A lysine on a helix of the YcfA-like target stood out in the site, held between two acidic side chains of an antibody Fv. All structures and binding effects described here, however plausible, were computed rather than measured.

Target sequence: MDSREVVKRLKADGWRVVDQPGSHLQLKHPIKRGRVTVPHPEKDLKPGTLRSIEKQSGVSMRKT

Starting Fv: VH: EVQLVQSGAEVKKPGASVKVSCKASGYTFTSHQMWWVRQAPGQGLEWIGGIDPKSGETKYRQKFQGRVTMTADTSTSTVYMELSSLRSEDTAVYYCARDNYVEIEDGKYLGMDVWGQGTLVTVSS VL: DVQVTQSPSSLSASVGDRVTITCRSSQSVRDPLGFNELSWYLHKPGKAPQLLIYEASNRASGVPDRFSGSGSGTDFTLTISSLQPEDFATYYCMQQLYSPPTFGQGTKVEIK

Predicted structure:
Amino acid sequence: MDSREVVKRLKADGWRVVDQPGSHLQLKHPIKRGRVTVPHPEKDLKPGTLRSIEKQSGVSMRKT
Amino acid sequence: EVQLVQSGAEVKKPGASVKVSCKASGYTFTSHQMWWVRQAPGQGLEWIGGIDPKSGETKYRQKFQGRVTMTADTSTSTVYMELSSLRSEDTAVYYCARDNYVEIEDGKYLGMDVWGQGTLVTVSS
Amino acid sequence: DVQVTQSPSSLSASVGDRVTITCRSSQSVRDPLGFNELSWYLHKPGKAPQLLIYEASNRASGVPDRFSGSGSGTDFTLTISSLQPEDFATYYCMQQLYSPPTFGQGTKVEIK
């Protein structure tokens, strides 16, 4: 899965990109606690990274 | 048609509490956050806080922390805001508003695109 | 909190005038992907606020093309190219990149 698609899904849930130290986007949510980290740009995020993003965000990264 | 319909005006004494309802229709209630914004007489708009109706998670602006509680009832598609220990400076029109993130496909965030009609809360001795 | 300051606080104008309102945030509201998380609202007494502009420059559905937004980072502008009788209202900008979301103090546009 492309990192742009991951970010689109996170933003659709209300997560906002607030910083990009190096090649990692940092996202925060106005209501939800915590932070989500997304490697970007990345054409094909590995399954372990997607599972971590799901855990951090509560947003599904499953295809269709 | 997406609509937010709020409960009617309230008159309260200092120290009391008020609970304002906001009933949503015309969309999937759990797909969007609900925010509360107020306007005191002669003042601008002020964000109070918000709720994610799916998880029940809330965030409140610091000045309201400890006095405000927001809840959601998914069975009735209704959000509630309760403000306690009322003071005269809490006299305001209180609005609920849907925060719209859903149209992200082309990178758009639509903001608070649908608002309730407002609820006047008057706090007087 | 991110401070958002509008200028002017009020103005008087005639129908047909070009009106410009500015909004400045205390820190950049442009995200690392280039999106400016700043919106403009119109508010008339006795009515709910109405979204005019989202992400700095995009008109919301049903908003007339005489309304336009511009700017990036910390400095933003709402322009009404030809003021109409229904445009006399108070206008607010709002940032929501950072929590809590914060409004400007408002700009009241009055008939001259």

H: and L: mark the binder's heavy and light chains, each numbered sequentially; unprefixed residues, such as that lysine, Lys11, belong to the target. Each mutant was compared with its parent, the best design so far.

## Mutant 1

L:P32S replaced a CDR-L1 proline lying against Val17, Val18, Asp19 and Gln20, and L:Q96D a CDR-L3 glutamine grazing Arg16. The pair scored below the parent and was dropped. No reliable complex emerged, though serine may have covered the target strand less well.

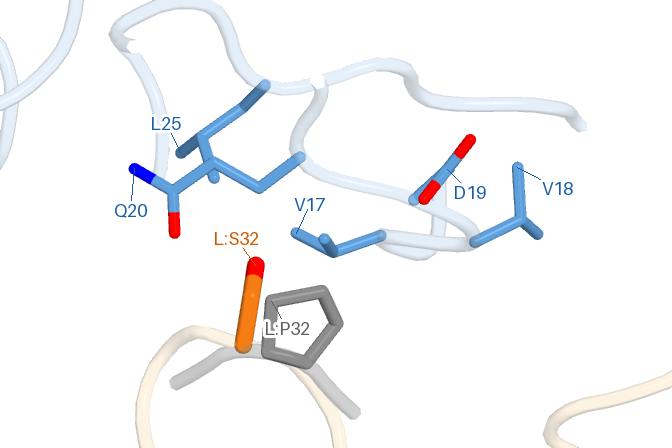
L:P32S (old side chain gray, new orange) beside target residues Val17 to Gln20 and Leu25 (blue). Only one of the repeated predictions is pictured each time, with dashes for its possible hydrogen bonds; the text goes by what most predictions agree on, which may be fewer bonds.

## Mutant 2

H:V102I enlarged a CDR-H3 valine skimming Ala12, while L:D31V removed a CDR-L1 aspartate that salt-bridged Lys11 and touched Val17. Predicted to be deleterious, the combination was discarded. Its placement was uncertain, but valine cannot pair with lysine's charge, a plausible cost.

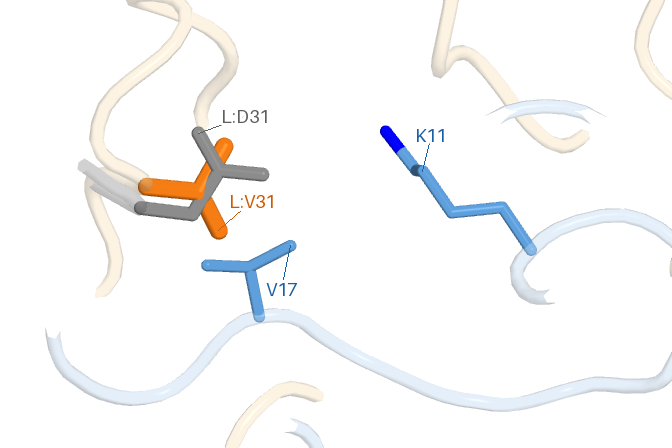
L:D31V, overlaid on the parent's pose, with Lys11 and Val17.

## Mutant 3

H:K59Y altered a CDR-H2 lysine resting on Pro30 and Ile31, and L:F35E a CDR-L1 phenylalanine just reaching Lys11. This mutant scored below the parent and was set aside. Without a dependable structure, neither change could be singled out.

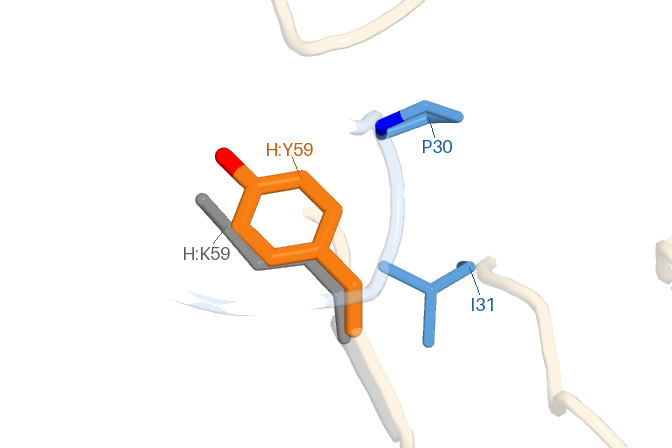
H:K59Y, overlaid on the parent's pose, with Pro30 and Ile31.

## Mutant 4

L:Q96Y put an aromatic ring where glutamine had only brushed Arg16. The change was predicted to be beneficial and was kept. The tyrosine lay against Arg16, probably because a flat ring offers arginine a broader surface and favorable cation–π contact.

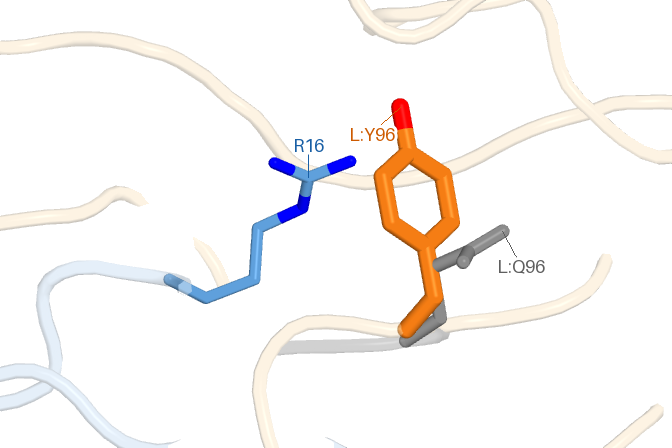
L:Q96Y next to Arg16.

## Mutant 5

H:E57R reversed the charge of a CDR-H2 glutamate lying against Lys32, and H:V102T added polarity near Ala12. The mutant scored far below the parent and was dropped. It could not be placed reliably; repulsion from Lys32 and Arg33 was a likely contributor.

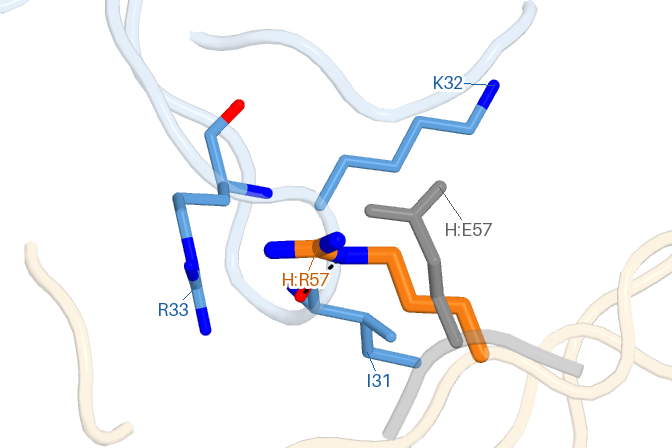
H:E57R with Ile31, Lys32 and Arg33.

## Mutant 6

H:I51L changed a CDR-H2 residue in marginal contact with Ile31, and H:Y109R a CDR-H3 tyrosine touching Arg16. Together they were predicted to be strongly deleterious and were not kept. The geometry remained unresolved, but setting one arginine against another may have been unfavorable.

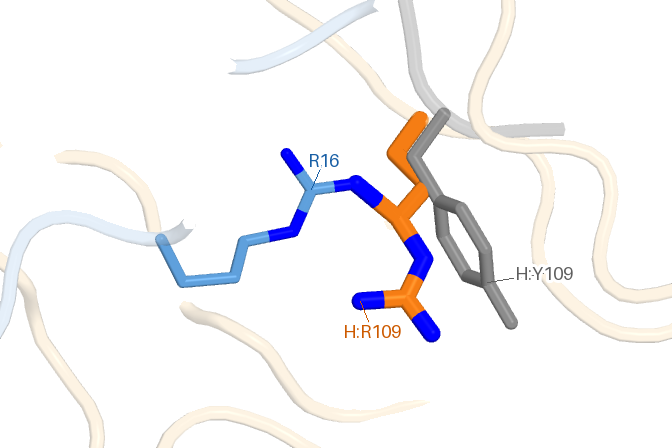
H:Y109R beside Arg16.

## Mutant 7

H:G107T replaced a CDR-H3 glycine grazing Lys8 and Lys11, while L:P32W replaced the proline covering Val17 through Gln20. The result scored far below the parent, which stayed. No trustworthy pose was found; tryptophan may have been too bulky for the proline's place.

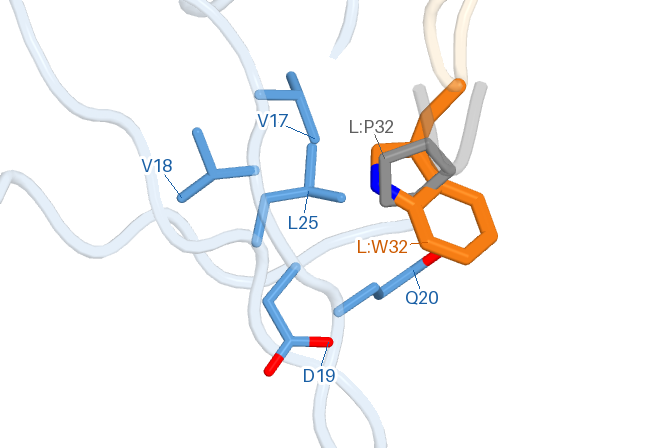
L:P32W with Val17 to Gln20 and Leu25.

## Mutant 8

In CDR-H3, H:Y101F removed the hydroxyl from a ring contacting Ala12, Asp13 and Gly14, and H:K108V replaced a lysine lacking any steady target contact. The mutant scored above the parent and succeeded it.

Phenylalanine kept those contacts and added Arg16, while the valine made no lasting contact. H:Gln33 traded its hydrogen bond to His29 for packing, and H:Glu103 lay against Lys8 but near the like-charged Glu5. Either the altered ring or less positive charge near a lysine-bearing helix could have helped.

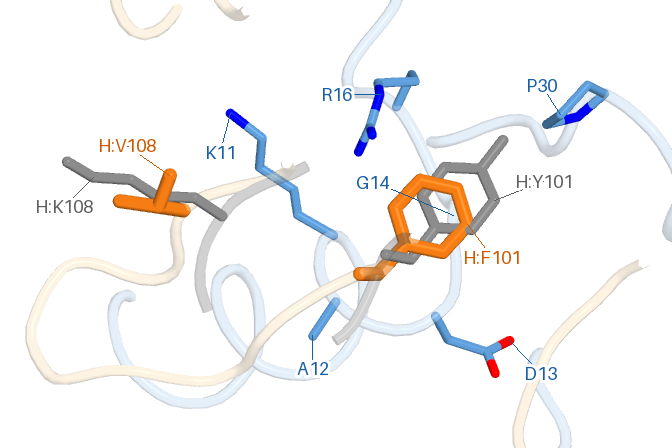
H:Y101F and H:K108V with Lys11 to Gly14, Arg16 and Pro30.

## Mutant 9

H:G107D introduced an acid where glycine had scarcely reached Lys8. It was predicted to be beneficial and was carried forward. The aspartate salt-bridged Lys11, and H:Glu103 left Glu5 to pair with Lys8. Better charge matching along the helix apparently outweighed losing the L:Glu55 bridge to Lys11 and the L:Glu37 contact with Arg16.

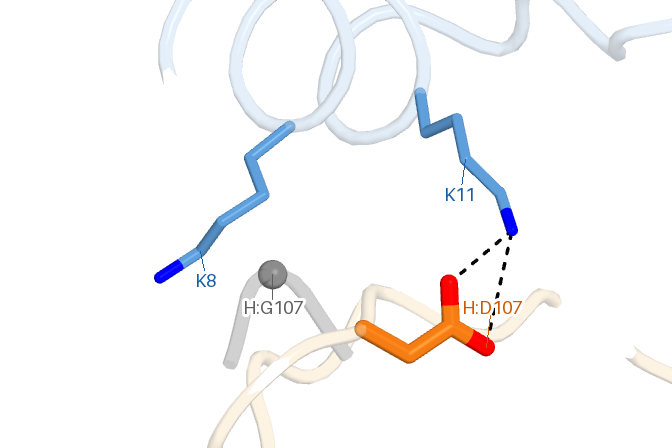
H:G107D with Lys8 and Lys11.

## Mutant 10

H:D52I replaced a CDR-H2 aspartate resting against Lys32, and H:F101S removed the ring covering Ala12, Asp13 and Gly14. Scoring far above the parent, this mutant took its place.

Isoleucine contacted both Ile31 and Lys32, whereas serine retained only Ala12. L:Glu55 regained Lys11, and L:Glu37 regained Arg16. A branched hydrophobic side chain probably suited Ile31 and the aliphatic stem of Lys32, although this comparison could not separate the two changes.

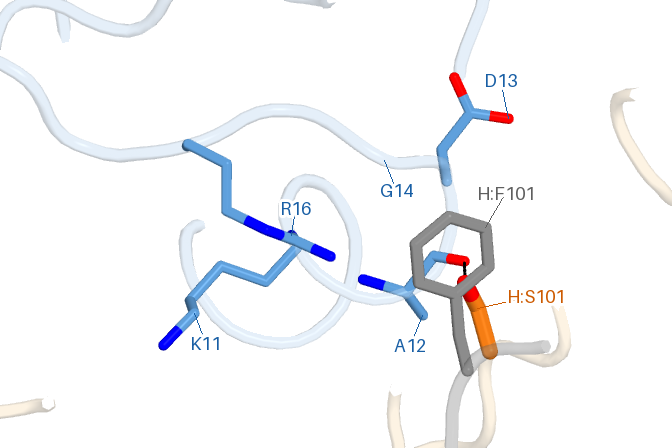
H:F101S with Lys11 to Gly14 and Arg16.

## Mutant 11

H:I52D restored aspartate where isoleucine sat against Ile31 and Lys32. The reversion was predicted to be strongly deleterious, so isoleucine stayed. Aspartate hardly reached either residue, and L:Pro32 lost Val18, among other shifts. This isolated change suggested that nonpolar packing mattered more here than a charge opposite Lys32.

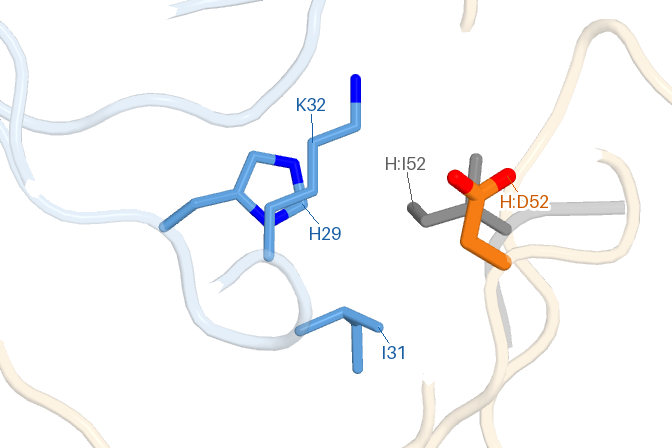
H:I52D with His29, Ile31 and Lys32.

## Mutant 12

H:E57F removed a glutamate that by now touched Lys32, salt-bridged Arg33 and hydrogen-bonded to its backbone; L:P32S replaced the proline along Val17 to Gln20. The pair scored far below the parent and was discarded. Phenylalanine merely brushed Ile31, and serine held only Gln20, with a hydrogen bond. Both losses probably contributed.

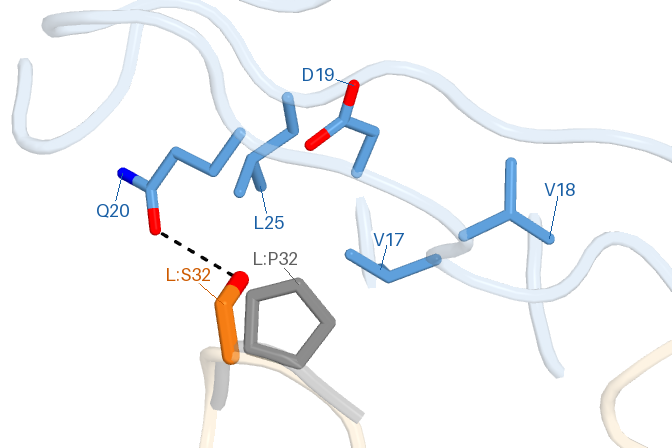
L:P32S beside Val17 to Gln20 and Leu25.

## Mutant 13

H:Q33F enlarged a CDR-H1 glutamine contacting Ile31. Predicted to be strongly deleterious, it was dropped. The ring reached Asp13, His29 and Ile31, but H:Glu57 lost its Lys32 contact and Arg33 hydrogen bond, and L:Glu37 lost Arg16. The added bulk seemingly displaced more valuable interactions.

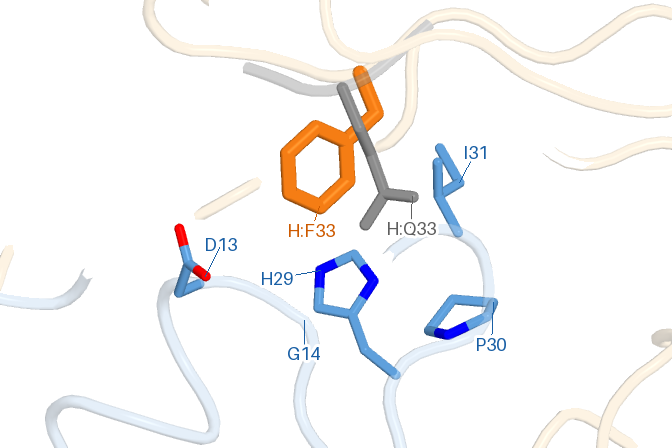
H:Q33F with Asp13, Gly14 and His29 to Ile31.

## Mutant 14

L:E55Q removed the charge of a CDR-L2 glutamate salt-bridged to Lys11. The change was predicted to be roughly neutral, and the parent was retained. Glutamine only grazed Lys11, suggesting that other nearby acids made this bridge dispensable.

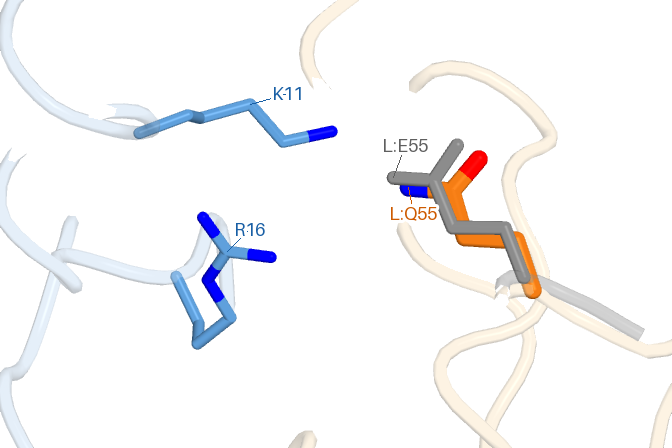
L:E55Q with Lys11 and Arg16.

## Mutant 15

L:P32S, this time alone, replaced the proline spanning Val17 to Gln20. It scored far below the parent and was not kept. Serine touched and hydrogen-bonded to Gln20 but gave up the other three residues; L:Asp31 also lost its Lys11 bridge, and H:Ser101 lost Ala12. Proline probably both covered the strand and held CDR-L1 in shape.

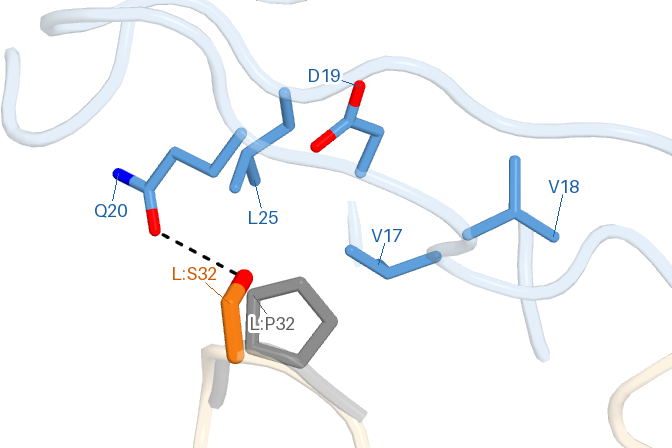
L:P32S with Val17, Val18, Asp19, Gln20 and Leu25.

## Mutant 16

H:K59G removed the side chain lying on Pro30 and Ile31, and L:L97I reshaped a CDR-L3 leucine skimming Arg16, Val17 and Val18. The mutant scored about level with the parent, which remained.

Isoleucine settled against Val17 and Val18, and H:Trp47 met Pro30. Glycine kept little contact, however, and H:Glu57 and H:Thr58 lost hydrogen bonds to Arg33. Gains and losses may have cancelled.

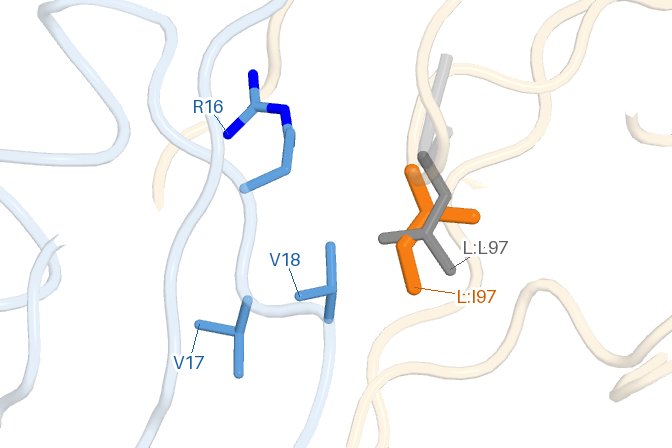
L:L97I with Arg16, Val17 and Val18.

## Mutant 17

H:G50L added bulk at a CDR-H2 glycine just reaching Ile31, and H:S101V replaced the serine against Ala12. The pair was predicted to be strongly deleterious and was dropped. No convincing complex formed in the model, so crowding near Ile31 remained only a possible explanation.

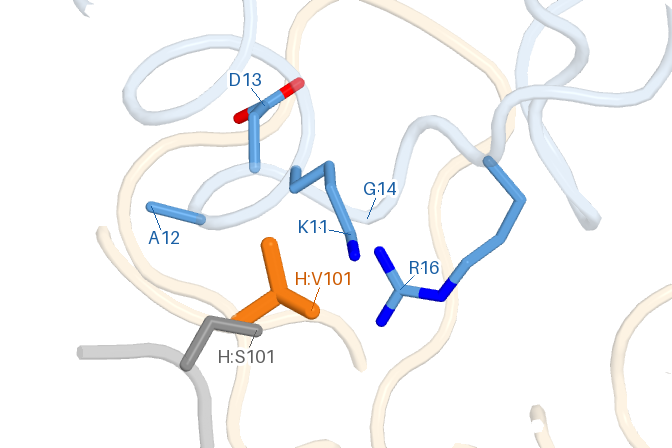
H:S101V, overlaid on the parent's pose, with Lys11 to Gly14 and Arg16.

## Final design

Mutant 10 was the best overall and scored far above the start. It carried H:D52I, H:Y101S, H:G107D, H:K108V and L:Q96Y. Its interface was predicted with confidence, although the H:Asp107 bridge to Lys11 was no longer among its contacts.

Final Fv: VH: EVQLVQSGAEVKKPGASVKVSCKASGYTFTSHQMWWVRQAPGQGLEWIGGIIPKSGETKYRQKFQGRVTMTADTSTSTVYMELSSLRSEDTAVYYCARDNSVEIEDDVYLGMDVWGQGTLVTVSS VL: DVQVTQSPSSLSASVGDRVTITCRSSQSVRDPLGFNELSWYLHKPGKAPQLLIYEASNRASGVPDRFSGSGSGTDFTLTISSLQPEDFATYYCMQYLYSPPTFGQGTKVEIK

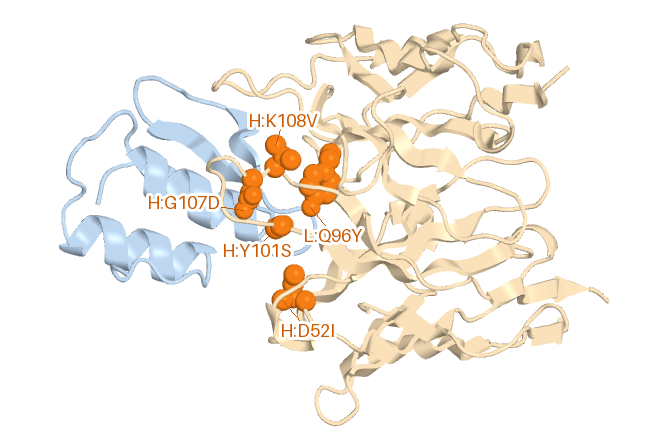
The final complex, with the target pale blue, the binder pale orange and side chains differing from the start as orange spheres.

## What the predictions favored

The predictions favored compact nonpolar side chains at two positions: H:Ile52 against Ile31 and Lys32, and L:Pro32 along Val17 to Gln20. They also favored aromatic L:Tyr96 on Arg16 and an acid, H:Asp107, near Lys8 and Lys11. L:Asp31 and L:Glu37 paired with Lys11, and H:Glu57 with Arg33, though none was changed in isolation; the charge on L:Glu55 appeared dispensable.

The clearest things to avoid were short polar replacements for H:Ile52 or L:Pro32 and a bulky ring in place of H:Gln33, despite its extra contacts. Double mutants suggested, less firmly, keeping positive charge away from Arg16, Lys32 and Arg33.